Client: The target is a YpoC family protein from Bacillales: MIAVNKQLISQIAVDDWYAKWDKLSSQIHEAHATRNGQAGQFMLEGIAHFIDFLCKASEIERYDAQQSYELLPLNSGERLAFVQGNPAQYASYRQLDELYKETKKRCARLRI

The starting design is a 65-residue minibinder: GLEEIAKKIMKKVSPEDARITRERVGNPNISLTDTEKLLGMLSDIPAVSPEDIDELHDLLMARHQ

Backbone model:
């Protein structure tokens, strides 16, 4: 299991990271509601932003789906694989949103 | 709950998609991957609203907690 650096998941760092997702998730939800075709592009940004945080906080260069991460919630490998393969599907947005929320909560527990 | 939302969705989709939905919803030992595939397939169907997907997602994903 790859450990998280707890100094890199401060409340400020996590809140700043999650704030970008708040903005992206609103844009993705709107894209699905209006069928404007932009959901996939915003999802690609959200996926990259999620993986970037994981890599920085775990001090690794690259995400490996076969690896276990202290930072990540239950079943994250299968869940991320689904999201990465289907970024334009509404179901993938729901899954990514859950991954963001669970990871934020997990960061709070890990800081204690 | 799950039976109710599944029936609601099955009325909105093709007979083949309804059969797949009934089969997967009715199998409590379904894999996470197959659960995700079902939700993805249904979310591509215009008649199935985001609200329907939200409810089904919450109830099905509870199996994998």
């Amino acid at each position: 299991m790859i450990a998280v650096n707890k100094q890199l998941i401060s409340q400020i760092a996590v809140d700043d990271w999650y704030a970008k997702w708040d903005k992206l998730s609103s844009q993705i939800h709107e894209a699905h509601a209006t069928r404007n075709g932009q959901a996939g592009q915003f999802m690609l940004e959200g996926i990259a932003h999620f993986i970037d945080f994981l890599c920085k906080a775990s001090e690794i260069e690259r995400y490996d789906a076969q690896q276990s991460y202290e930072l990540l919630p239950l079943n994250s490998g299968e869940r991320l694989a689904f999201v990465q393969g289907n970024p334009a599907q509404y179901a993938s947005y729901r899954q990514l949103d859950e991954l963001y929320k669970e990871t934020k909560k997990r960061c709070a527990r890990l800081r204690i | 709950g799950l039976e109710e939302i599944a029936k609601k969705i099955m009325k909105k989709v093709s007979p083949e998609d309804a059969r797949i939905t009934r089969e997967r919803v009715g199998n409590p030992n379904i894999s996470l991957t197959d659960t995700e595939k079902l939700l993805g397939m249904l979310s591509d169907i215009p008649a199935v609203s985001p609200e329907d997907i939200d409810e089904l997602h919450d109830l099905l994903m509870a199996r994998h907690q």

Where do they meet?

Consultant: Mainly the binder's third and fourth helices lie against the target's helical residues Glu78, Phe82, Tyr90, Ala91, Arg94, Gln95 and Glu98, with Arg35, Asn75 and Gln89 in loops. All structures and binding effects here are computed, not measured. Each step alters the template, meaning the best design so far.

Client: Does binding go down after S43P?

Consultant: Yes, the prediction drops steeply. The binder's Ser43, in helix 3, rests on the target's Tyr90 and Ala91 and hydrogen-bonds to the Ala91 backbone. With proline, no reliable pose emerges, plausibly because it removes the hydroxyl and strains the helix.

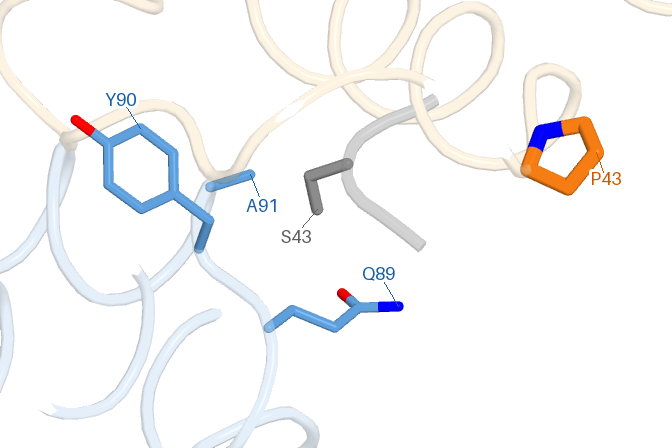
S43P laid onto the earlier design's pose near Gln89, Tyr90 and Ala91, with the old side chain gray, the new one orange and target residues blue. Throughout, dashed lines are the polar contacts of just the one model drawn; the text counts only contacts that most of the models share.

Client: Does L32V+S43A help or hurt?

Consultant: It hurts badly in the prediction. The binder's Leu32, also in helix 3, normally leans on the target's Asn75 and Glu78, but this variant has no dependable placement. Alanine suits helices, so the missing Ser43 hydroxyl is a suspect, though the shorter valine may contribute.

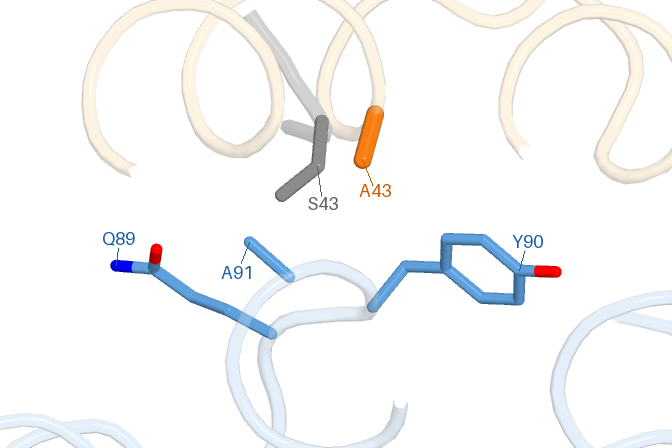
S43A near the target's Gln89, Tyr90 and Ala91.

Client: How does binding shift, if at all, with E36Q?

Consultant: Predicted binding shifts upward, and this becomes the template. In helix 3, glutamine keeps glutamate's contact with the target's Phe82 and hydrogen bond to Gln95. Those contacts don't explain the gain, but a neutral amide may be easier to bury near the target's acidic Glu78.

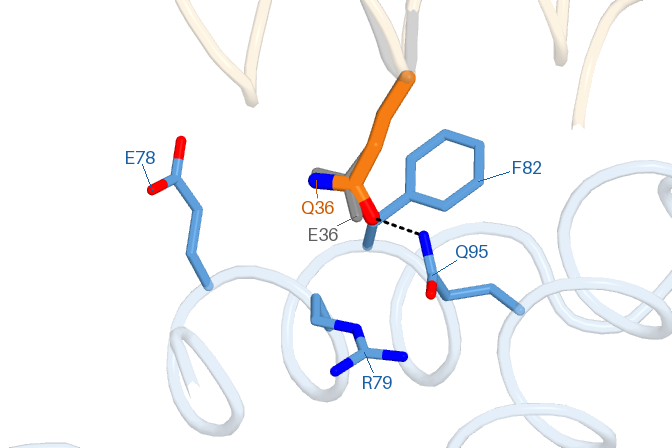
E36Q among the target's Glu78, Arg79, Phe82 and Gln95.

Client: Is L32R+H57Y a stronger binder than the template?

Consultant: No, it is predicted to be far weaker. The binder's Arg32 leaves the target's Asn75 and Glu78 for Arg79, where like charges probably repel. In helix 4, Tyr57 keeps histidine's contacts with the target's Arg94 and Glu98 and adds a hydrogen bond to Gln95. The binder's Ser43 also loses Ala91. Neither substitution can be blamed alone.

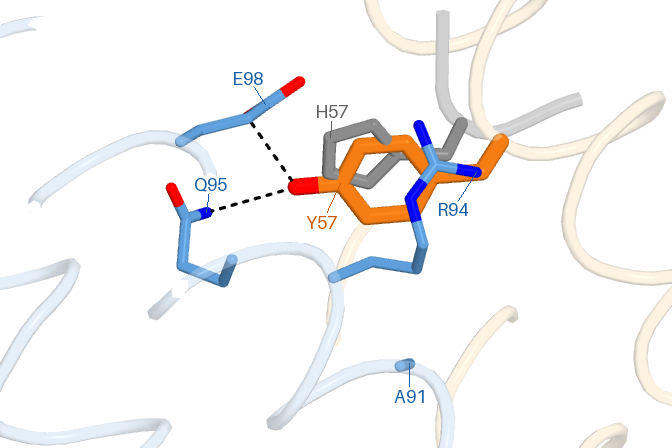
H57Y beside the target's Ala91, Arg94, Gln95 and Glu98.

Client: Does G40A lower binding?

Consultant: Yes, sharply, as modelled. The binder's Gly40, in helix 3, only grazes the target's Phe82, Gln89 and Ala91. Alanine presses on Phe82, while the binder's Ser43 loses its packing and hydrogen bond with Ala91. Even a methyl group seems to prop the helix away.

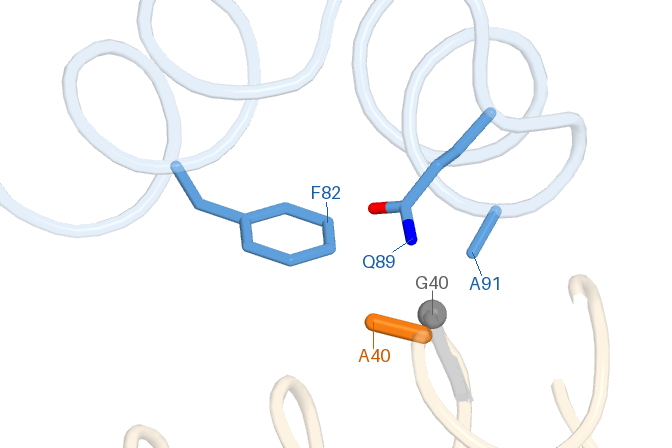
G40A facing the target's Phe82, Gln89 and Ala91.

Client: Is L39K+H64R a help or a hindrance?

Consultant: A major hindrance to predicted binding. The binder's Leu39, in helix 3, brushes the target's Ala91, and His64, late in helix 4, makes a backbone hydrogen bond with Asn75. The variant has no trustworthy pose. Added positive charge may suit this arginine-bearing site poorly, but the two effects can't be separated.

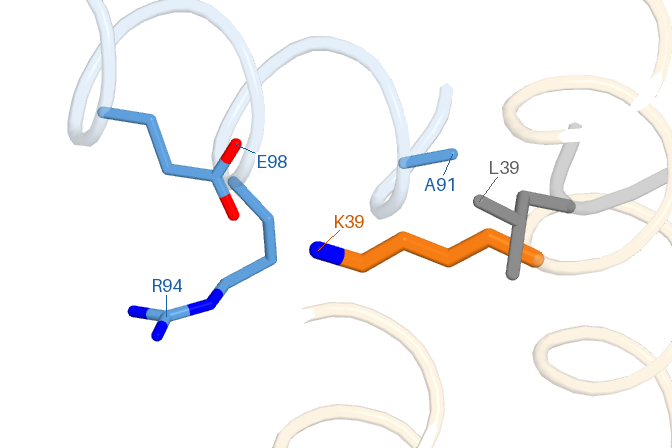
L39K near the target's Ala91, Arg94 and Glu98.

Client: Which way does L32M+D54W shift binding?

Consultant: Far downward, computationally. The binder's Asp54, in helix 4, hydrogen-bonds to the target's Tyr90, forms a salt bridge with Arg94 and packs against both. Tryptophan is bulky and uncharged, a likely reason the variant finds no convincing pose, though methionine replacing the binder's Leu32 could also matter.

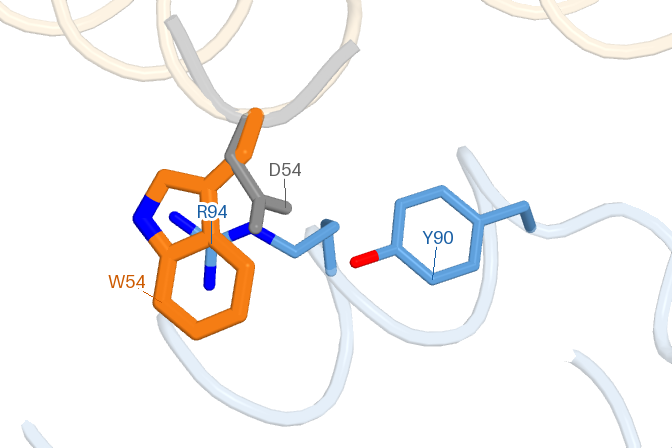
D54W beside the target's Tyr90 and Arg94.

Client: Is D54E+H64F stronger than the template?

Consultant: No, much weaker by prediction. The binder's Glu54 keeps the salt bridge to the target's Arg94 but loses Tyr90. Phe64 loses the backbone bond to the target's Asn75 and merely skims it and Leu74. Charge alone may not suffice at 54, although the pairing leaves that uncertain.

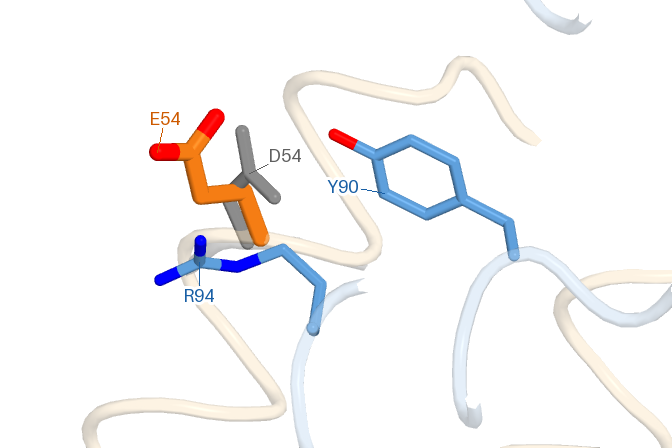
D54E beside the target's Tyr90 and Arg94.

Client: Does binding fall with G40V?

Consultant: Yes, it is expected to fall a long way. Where glycine sits close to the target's Phe82, Gln89 and Ala91, branched valine yields no credible pose. Together with the alanine result, this suggests there is no room for a side chain.

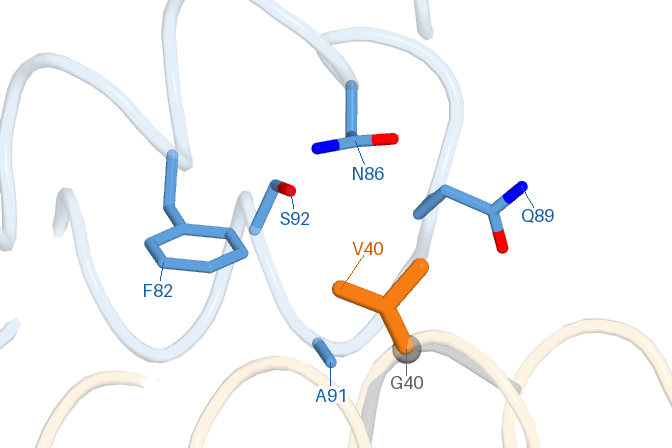
G40V facing the target's Phe82, Gln89 and Ala91.

Client: Does D44Q+H64T help or hurt?

Consultant: It hurts predicted binding. In helix 3, Gln44 still touches the target's Gln89 but lacks aspartate's hydrogen bond to it. The binder's Thr64 loses the bond to Asn75 and makes no lasting contact. Either loss could account for the decline.

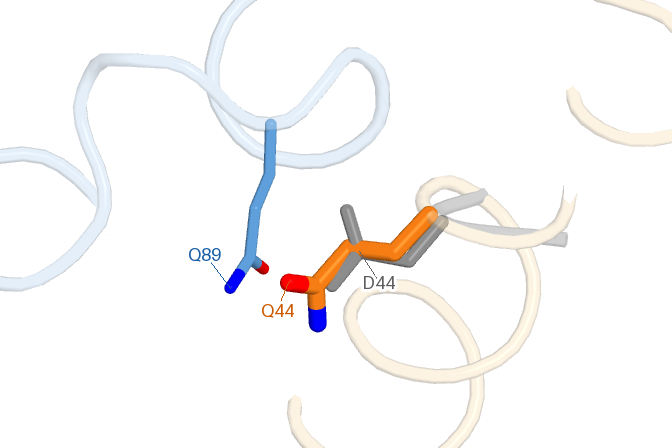
D44Q next to the target's Gln89.

Client: What shift, if any, comes with P50H+H64F?

Consultant: An upward one in the prediction, so both substitutions join the template. In helix 4, Pro50 touches the target's Tyr90, whereas histidine also reaches the target's His32. The binder's Phe64 keeps the backbone bond to Asn75 this time, while its loop residue Pro46 loses one to Arg35. The wider packing at 50 may help, but neither substitution is isolated.

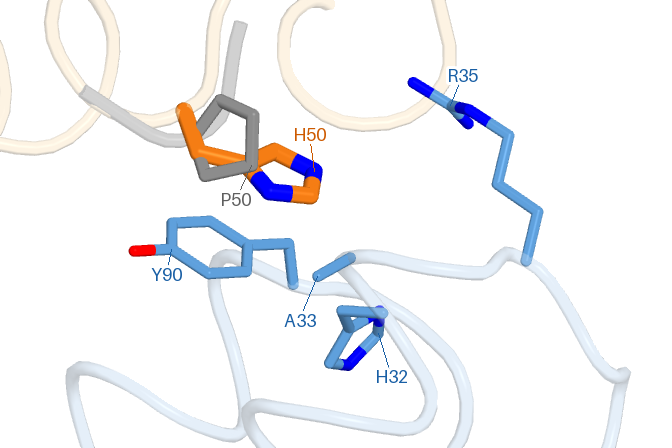
P50H among the target's His32, Ala33, Arg35 and Tyr90.

Client: Is D54Y stronger than this template?

Consultant: No, it is modelled as far weaker. Tyrosine packs against and hydrogen-bonds to the target's Arg94, but gives up the salt bridge and all contact with Tyr90. This lone substitution supports the idea that a short acid best serves both partners.

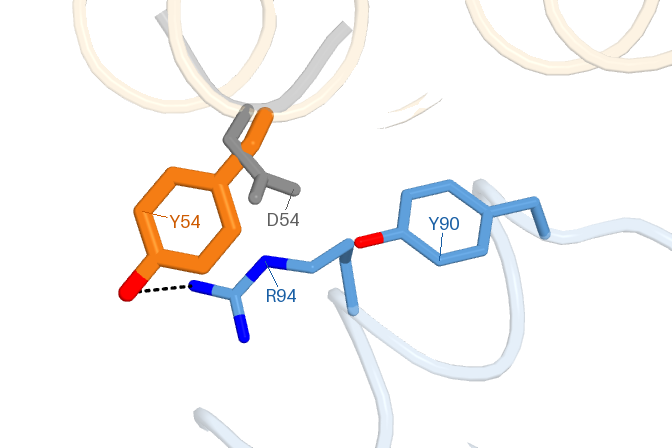
D54Y beside the target's Tyr90 and Arg94.

Client: Does binding go down after M61N?

Consultant: Yes, the predicted binding declines. The binder's Met61, in helix 4, lightly touches the target's Gln95. Asparagine makes no stable contact, and the binder's His57, a turn away, loses its hold on Glu98. Methionine may support that neighbour or the helix itself.

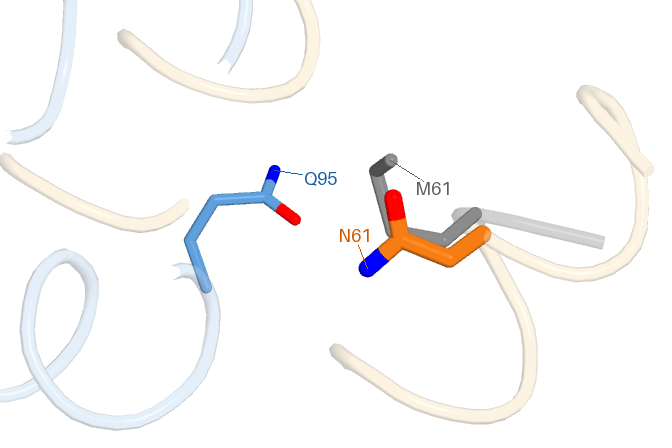
M61N near the target's Gln95.

Client: Does H57F help or hurt?

Consultant: It helps in the prediction and enters the template. Phenylalanine lies against the target's Arg94, Gln95 and Glu98, as histidine does, without the hydrogen bond to Glu98. A nonpolar ring may cover their carbon stems better. Tyrosine's earlier poor showing here could reflect its hydroxyl or the accompanying L32R.

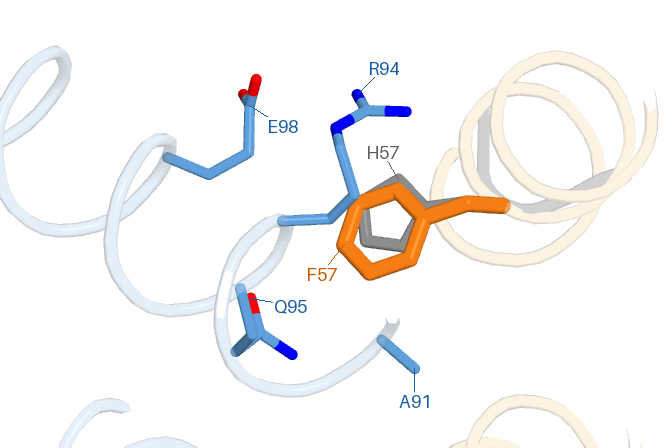
H57F beside the target's Ala91, Arg94, Gln95 and Glu98.

Client: How does binding move with H50M?

Consultant: Predicted binding hardly moves, so histidine stays. Methionine retains the target's His32 and Tyr90 and adds its His29 and Ala33, while the binder's Pro46 regains the bond to Arg35. The extra contacts bring no clear gain, and the structure doesn't show why.

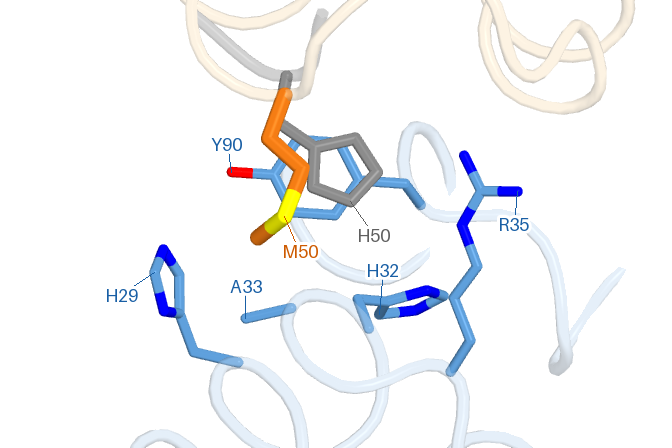
H50M among the target's His29, His32, Ala33, Arg35 and Tyr90.

Client: Is N27D+T33N stronger than the template?

Consultant: No, it is predicted to be about equivalent, and the template stands. The binder's loop position 27 has no persistent target contact either way. In helix 3, Asn33 keeps threonine's side-chain hydrogen bond to the target's Glu78 but loses the backbone one, apparently at little cost.

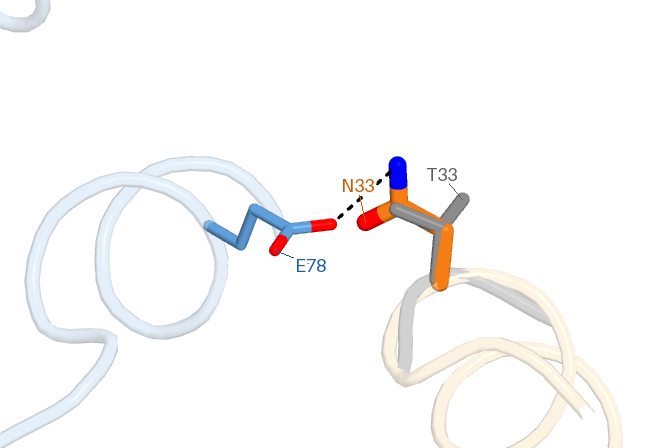
T33N next to the target's Glu78.

Client: Which design is best overall?

Consultant: The one carrying E36Q+P50H+H57F+H64F, with a confidently modelled interface and far better predicted binding than the start: GLEEIAKKIMKKVSPEDARITRERVGNPNISLTDTQKLLGMLSDIPAVSHEDIDELFDLLMARFQ

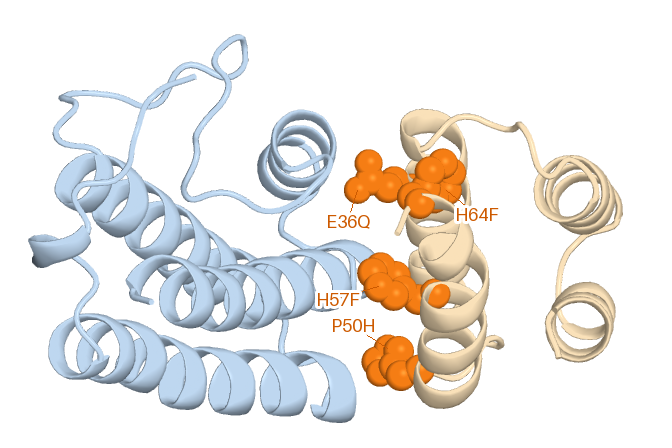
The final complex, with the target pale blue, the binder pale orange and side chains that differ from the start as orange spheres.

Client: So what does this target want from a binder?

Consultant: On helix 3, the predictions favor glycine at 40 and serine at 43, which apparently let the binder sit close to the target's Ala91. They favor neutral glutamine at 36, against Phe82 and Gln95, and a small hydrogen-bond donor at 33 for Glu78. Leu32 and Asp44 are sensible to keep, though their replacements only appear in pairs.

On helix 4, they favor aspartate at 54, linking the target's Tyr90 and Arg94, with the binder's Ile53 and Asp58 engaging those same two residues. Phenylalanine suits 57, histidine or methionine suits 50, and methionine is preferable to asparagine at 61. Position 64 meets Asn75 through its backbone, and its side-chain preference is unresolved.

They argue against adding a side chain at 40, putting proline at 43, lengthening or neutralizing Asp54 and, more tentatively, placing positive charge near the target's Arg79.